The target is the protein-export protein SecB from a Rhodospirillaceae bacterium, and the binder is a 114-residue nanobody. All structures and outcomes here are computed predictions, and none comes from an assay.

Target: MADTTQEGIDGEAKEDQTLLSTPPIDITHQYIKDLSFENPQSPQFIVEADATPQISIQVNANAAPLGDRRFEVILFLIARAEHEGQAVFIAELQYGAHVIVGDVEDEVVQPLLFIETPRLLFPFARQILSNVVREGGFPPLLMAPVDFLDMYAQGISVAQDEDENKQIDGC

Starting nanobody: QVQLQESGGGLVQAGGSLRLSCAASGSILKMRPVGWYRQAPGKQREFVAISFLDYTSYAGSVKGRFTISRDNAKNTVYLQMNSLEPEDTAVYYCNVWIDDKQYWGQGTQVTVSA

Co-folded model of the target and the binder:
């Protein structure tokens, strides 16, 4: 009877955490689909200690169906360093994942692939890109977290898919 | 059928607070991005807040003042608006993303007087 009943205070999860313990996607494999690094101003820029390049980061994601609720999601990261208008380094990563979407309605698959999946992949992809830049002879690249939910809310409703602006045709 | 109904708008003085509610038909909010947008007179509709799973995101102009939340059991999403400013005056719309499309309610008027 016992001692185990006195300890229930500590371990119980909140209702919200229980809901989060069953995610509707399963990332079964992760891999580098493509990785490139260019260092066009070596060795001159590397040996010059007093210059700091300007870094720009580009983030994007794509998903391709594989059938049977399986998808390949590719997270694209591009880091470009420039100094006085010239490229100092360019690092490009396509970080891929095989994703199985669980038993959910078809209409919720897209946000799982374009919000949840990239968010889960990003820490791994960020570290790969940081390591490549370090191996290129530069300080490690420190990327801020990316808000994929904000990108979804802004990019899909505004960006290149303008045929969906303001319920264009209601489709 | 997608049905969204906003409520809780009204007139409030600057510095005040208001809580908007958006009731949805059935369980259409579950597992979907759900958000709030607003449209001031003479302006385009603009993003305010969005929620998906355990994540939220806000427009810069409302961070720290507005909080989106949801109650899946009640099929309702909320927008708590604190420290209201006259620039927050607008019709507020809730929406849900189904597939890659947005669906809207009729909106609720929020008016913030100086």
């Amino acid at each position: 009877m016992a001692d185990t009943t006195q300890e229930g205070i500590d371990g119980e999860a909140k209702e919200d955490q229980t809901l989060l313990s069953t995610p509707p996607i399963d990332i079964t494999h992760q891999y580098i689909k493509d990785l490139s690094f260019e260092n066009p101003q070596s060795p001159q820029f590397i040996v010059e200690a007093d210059a700091t390049p300007q870094i720009s980061i580009q983030v994007n994601a794509n998903a391709a169906p594989l059938g049977d609720r399986r998808f390949e999601v590719i997270l694209f990261l591009i880091a470009r360093a420039e100094h006085e208008g010239q490229a100092v380094f360019i690092a490009e990563l396509q970080y891929g994942a095989h994703v199985i979407v669980g038993d959910v309605e078809d209409e919720v698959v897209q946000p799982l692939l374009f919000i949840e999946t990239p968010r889960l992949l990003f820490p791994f992809a960020r570290q790969i890109l940081s390591n490549v830049v370090r191996e290129g002879g530069f300080p490690p690249l420190l990327m801020a977290p990316v808000d994929f939910l904000d990108m979804y809310a802004q990019g899909i409703s505004v960006a290149q898919d303008e045929d969906e602006n303001k319920q264009i045709d209601g489709c | 059928q997608v049905q969204l109904q906003e409520s809780g708008g009204g007139l409030v003085q600057a510095g005040g607070s208001l809580r908007l509610s958006c009731a949805a038909s059935g369980s259409i909010l579950k597992m979907r991005p759900v958000g709030w947008y607003r449209q001031a007179p003479g302006k385009q509709r603009e993003f305010v807040a969005i929620s998906f799973l355990d994540y939220t995101s806000y427009a810069g102009s409302v961070k720290g003042r507005f909080t989106i939340s949801r109650d899946n059991a009640k099929n309702t999403v909320y927008l708590q608006m604190n420290s209201l400013e006259p620039e927050d005056t607008a019709v507020y719309y809730c929406n849900v993303w189904i597939d890659d499309k947005q669906y809207w309610g009729q909106g609720t008027q929020v008016t913030v007087s100086a």

Numbering runs sequentially along each chain, with no antibody scheme. The nanobody sits against a largely helical surface. Its CDR1 meets the target around E105 and V108, while CDR2 covers a hydrophobic patch at P111, L112, I115 and L149 and reaches the charged residues beside it. CDR3 touches E107 and Y152, and the framework rests on A153 and Q154. This design is the first baseline, the running best on which each variant is built.

What does R32Y do in CDR1?

Result: The calculation disfavors it. The binder's R32 forms a salt bridge with target E105 and leans on V108. Tyrosine keeps V108 and touches E107, but cannot pair charges with glutamate, the likely cost. The pose also shifts, parting the binder's W97 from target I156.

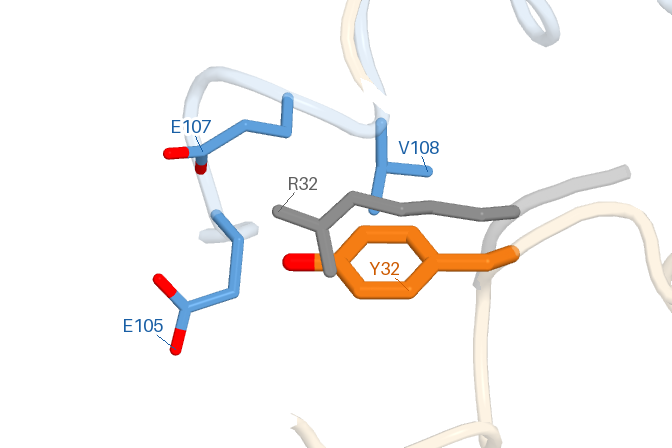
R32Y near target E105, E107 and V108, with the old side chain gray, the new one orange and target residues blue. These views use one predicted model apiece and draw its polar contacts as dashes; the text goes by what most predictions agree on, which may be fewer bonds.

How does I50M fare in CDR2?

Result: This variant is strongly disfavored. The binder's I50 nestles against target L149 and A153, whereas with methionine no reliable placement emerges. Both side chains are hydrophobic, so shape may be the issue: a compact, branched residue gives way to a longer, floppier one.

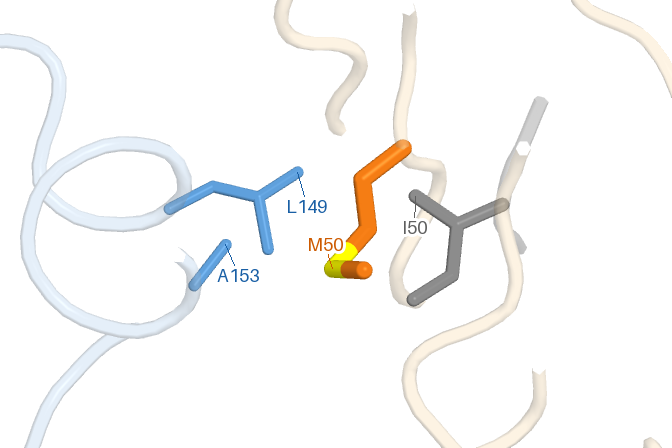
I50M beside target L149 and A153.

What about P33L, F52L, L53D and D99E together?

Result: The calculation comes down heavily against them. In the baseline, the binder's P33 touches target P111, F52 covers the hydrophobic patch, L53 meets E116 and D99 bonds backbone to backbone with E107. The variant has no dependable pose. Losing the ring and placing aspartate near E116 could both hurt, but their effects cannot be separated.

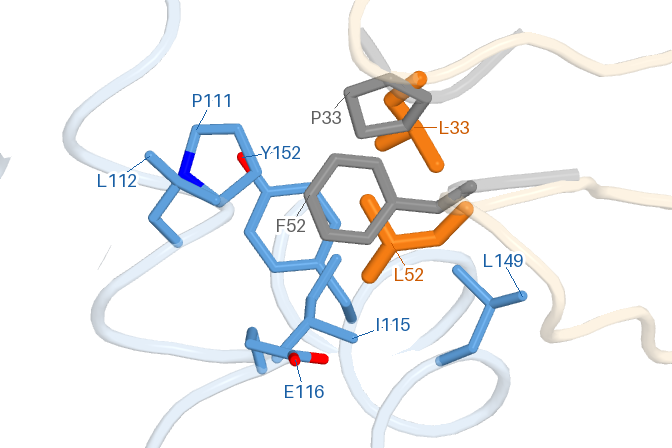
F52L and P33L laid onto the earlier pose, near target P111, L112, I115 and L149.

What comes of F52P, Y55F, S57A and D100E?

Result: They are strongly disfavored, and the binding mode becomes uncertain. The binder loses the hydroxyls of Y55, which hydrogen-bonds to target E116 and R119, and S57, which bonds to D147. Proline also removes the ring at 52 and constrains the backbone, while D100 only grazed the target. Several explanations are plausible.

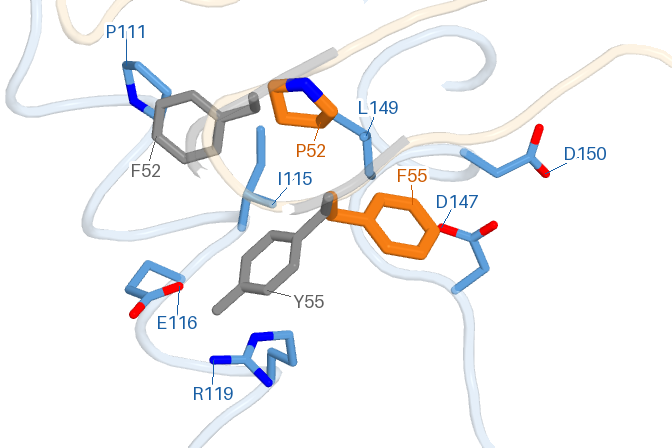
F52P and Y55F laid onto the earlier pose, near target I115, E116, R119 and L149.

How do P33T, F52R, T56V and I98W compare?

Result: The calculation disfavors this set. The nanobody adopts a different pose, in which its T33 and R52 merely brush target N60, V56 brushes I78, and W98 finds no lasting partner in place of E107. A charged arginine probably suits the original hydrophobic patch poorly, though it is not tested alone.

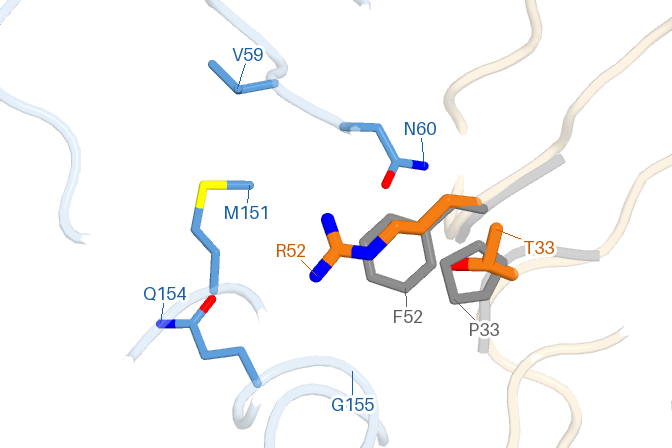
F52R and P33T, with the old binder laid onto the new pose, near target N60, Q154 and G155.

What happens with M31K, P33F, F52V and D99I?

Result: This combination is heavily disfavored, with no trustworthy pose. The binder's M31 had rested against target P24 and V108, nonpolar neighbors for an incoming lysine. Phenylalanine may crowd P111 and valine may leave the patch underfilled. Whether I99 could keep the backbone bond to E107 is unknown.

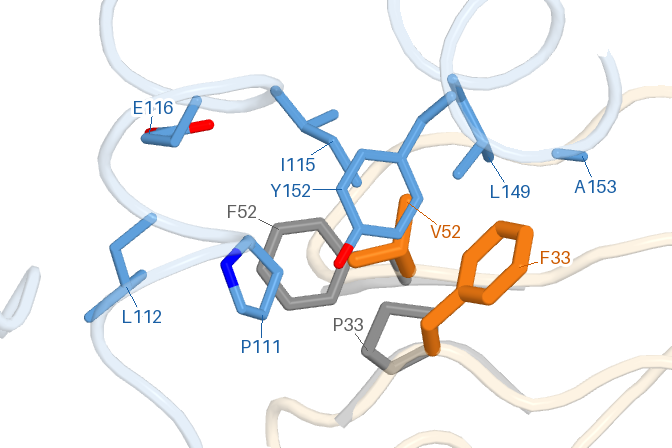
F52V and P33F laid onto the earlier pose, near target P111, L112, I115 and Y152.

What does Y55Q do in CDR2?

Result: The calculation favors it, and it becomes the baseline. The binder's Y55 hydrogen-bonded to target E116 and R119. Glutamine keeps the E116 bond and lies along R119, while the pose shifts and W97 leaves target I156. These losses do not explain the gain, though a flexible side chain may let the interface settle more comfortably.

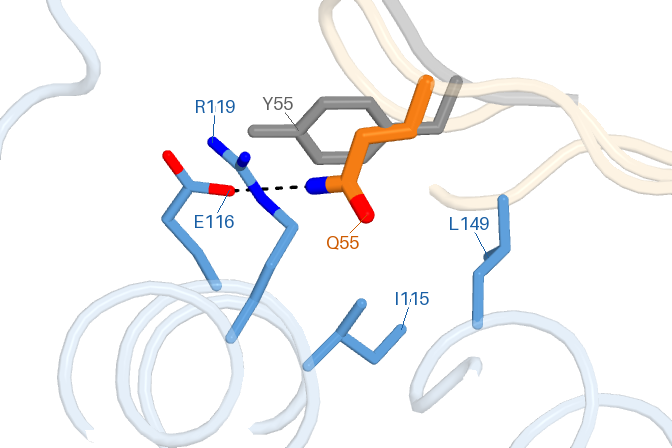
Y55Q beside target E116 and R119.

With Q55 in place, how do F52Q, D54E, D99S and D100Y fare?

Result: The variant is strongly disfavored and cannot be placed with confidence. The binder's D54 and D100 only skimmed target R119 and Q110, and D99 bonded through its backbone. Suspicion therefore falls on polar Q52 over the hydrophobic patch, without proof.

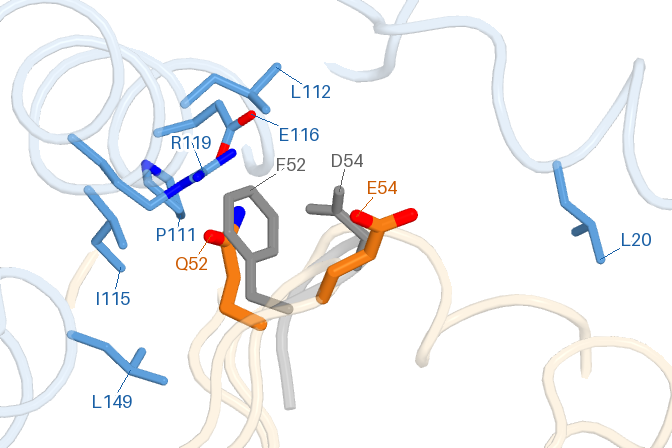
F52Q and D54E near target L112, I115, R119 and L149.

What about D99G alone in CDR3?

Result: The calculation is essentially indifferent, so the baseline stays. Glycine preserves the binder's backbone-to-backbone hydrogen bond with target E107, although a backbone bond to Y152 disappears. The aspartate side chain appears dispensable, as might be expected for a contact made by the main chain.

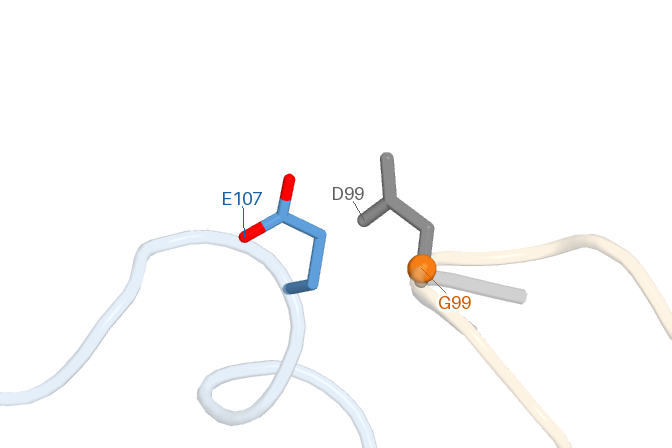
D99G near target E107, with the old binder laid onto the new pose.

How does R32Y behave on the Q55 baseline?

Result: It is disfavored here too. The binder's R32 now forms salt bridges with both E105 and E107 of the target, and tyrosine offers only packing against E107 and V108. The repeated outcome suggests this acidic corner prefers a charged partner.

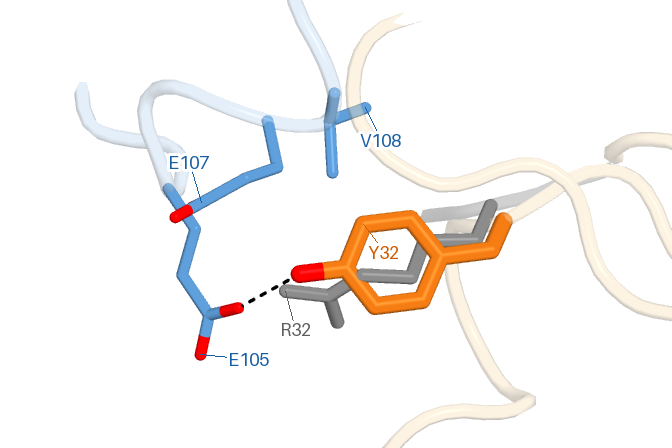
R32Y beside target E105, E107 and V108.

What follows from K30S, R32H, Q55Y and I98Y?

Result: The calculation disfavors the group. The binder's H32 keeps target V108 but loses the salt bridges, and S30 gives up a faint touch on V108. Y55 regains its R119 bond and Y98 still meets E107, yet the pose shifts and D99 loses its backbone bond. The losses at 32 and 99 and the return to Y55 could all contribute.

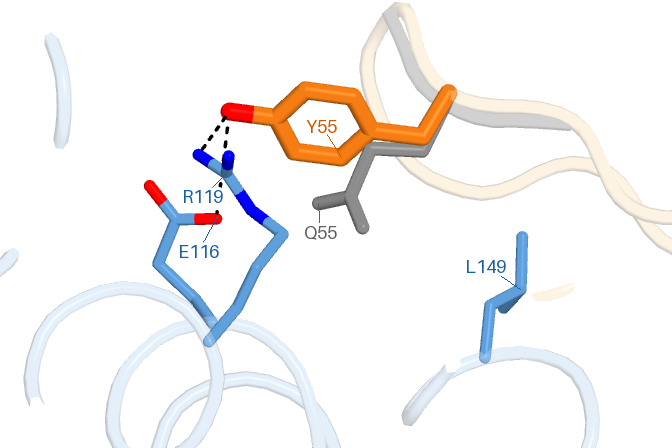
Q55Y near target E116 and R119, with the old binder laid onto the new pose.

How about R32K, I50F, L53V and S57D?

Result: These are strongly disfavored, leaving the pose unresolved. The binder keeps its positive charge at 32, but F50 adds bulk against target L149 and A153, and V53 shortens a side chain that reached P23 and E116. D57 puts an acid near D147 and D150, where serine made a hydrogen bond. Crowding and repulsion are both possible.

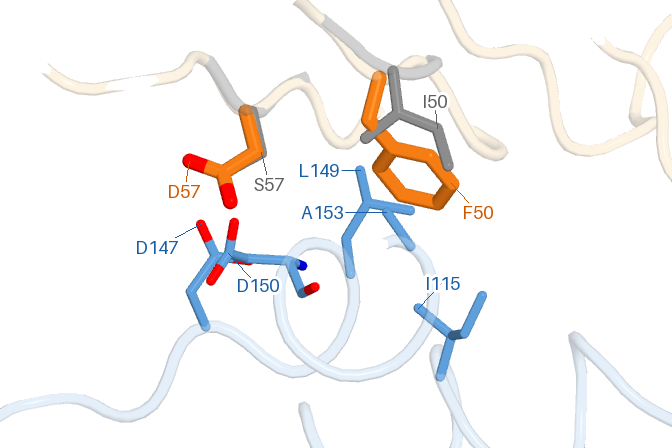
S57D and I50F laid onto the earlier pose, near target D147, L149, D150 and A153.

What do P33M, F52L, L53V and T56D bring?

Result: The calculation weighs heavily against them, and no convincing complex forms. The binder gives up the rigid P33 against target P111 and Y152, along with the F52 ring, while T56 only grazed L149. Leucine may cover the patch less well, but again it has company.

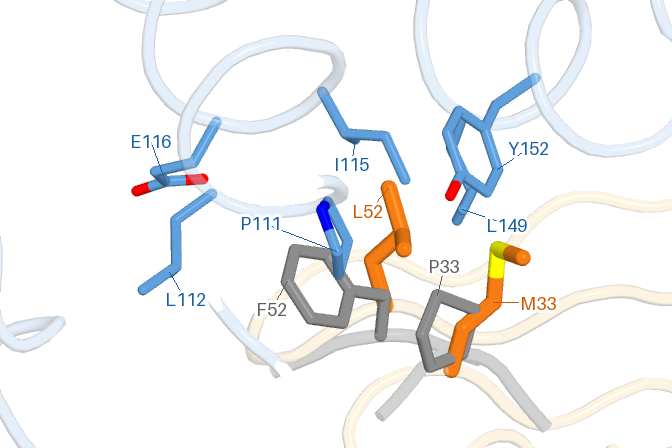
F52L and P33M laid onto the earlier pose, near target P111, I115, L149 and Y152.

What is the effect of F52Y, D54E, Q55R and D99G?

Result: This variant is favored, and all its mutations pass into the baseline. The binder's Y52 keeps a ring on target P111, I115 and L149, reaches E116 and adds a hydrogen bond to the L112 backbone. R55 turns the E116 hydrogen bond into a salt bridge, despite the like-charged R119 nearby. E54 has no stable contact, and G99 retains the E107 bond. Y52 and R55 are the likeliest contributors, but neither is isolated.

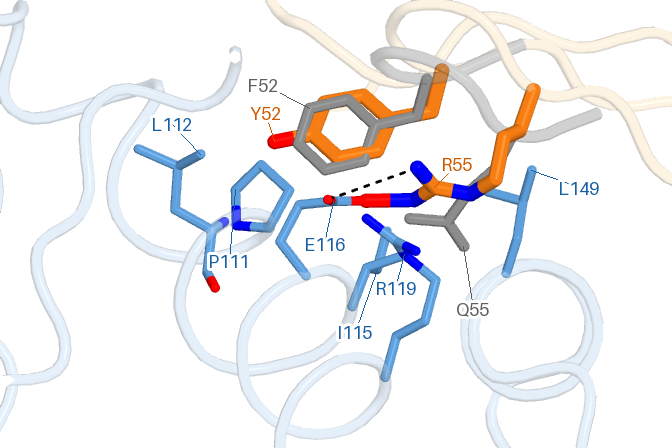
F52Y and Q55R near target L112, I115, E116 and R119.

What does K30D do in CDR1?

Result: The calculation shows no real preference, and K30 stays. Either residue at this binder position only skims target V108, which may explain why reversing the charge matters so little.

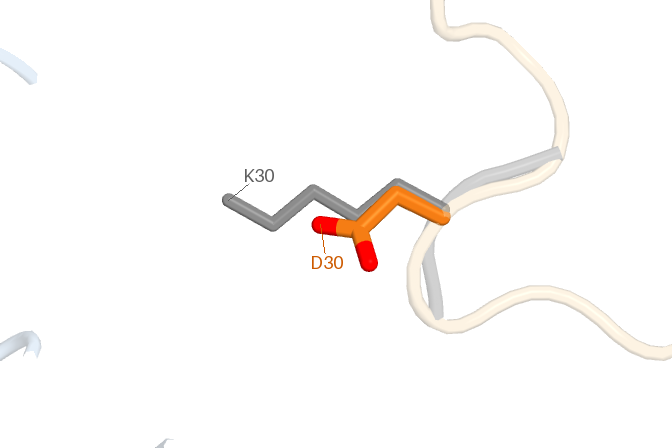
K30D, with the old binder laid onto the new pose and no target residue close enough to draw.

The best design overall carries F52Y, D54E, Y55R (by way of glutamine) and D99G. The calculation favors it strongly over the start, and its interface is predicted with confidence.

Final nanobody: QVQLQESGGGLVQAGGSLRLSCAASGSILKMRPVGWYRQAPGKQREFVAISYLERTSYAGSVKGRFTISRDNAKNTVYLQMNSLEPEDTAVYYCNVWIGDKQYWGQGTQVTVSA

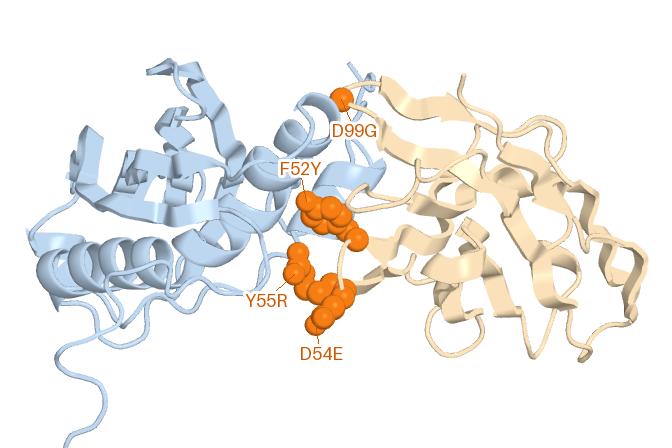
The final complex, with the target pale blue, the binder pale orange and side chains that differ from the start as orange spheres.

For this target, the predictions favor an aromatic ring at binder position 52 over P111, I115 and L149, with tyrosine also able to bond to the L112 backbone. They favor arginine at 32 facing E105 and E107, and a flexible hydrogen-bond donor, glutamine or arginine, at 55 facing E116. Position 50 does best with isoleucine against L149 and A153. Position 99 bonds to E107 through its backbone, so glycine suffices.

The binder's M31, P33, F47, L53, S57, W97 and I98 complete much of the modelled interface, though none is tested alone. The clearest things to avoid are tyrosine at 32 and methionine at 50. Nonaromatic residues at 52 and acids at 53 or 57, next to the target's own acids, also look unfavorable, on the weaker evidence of combined mutations.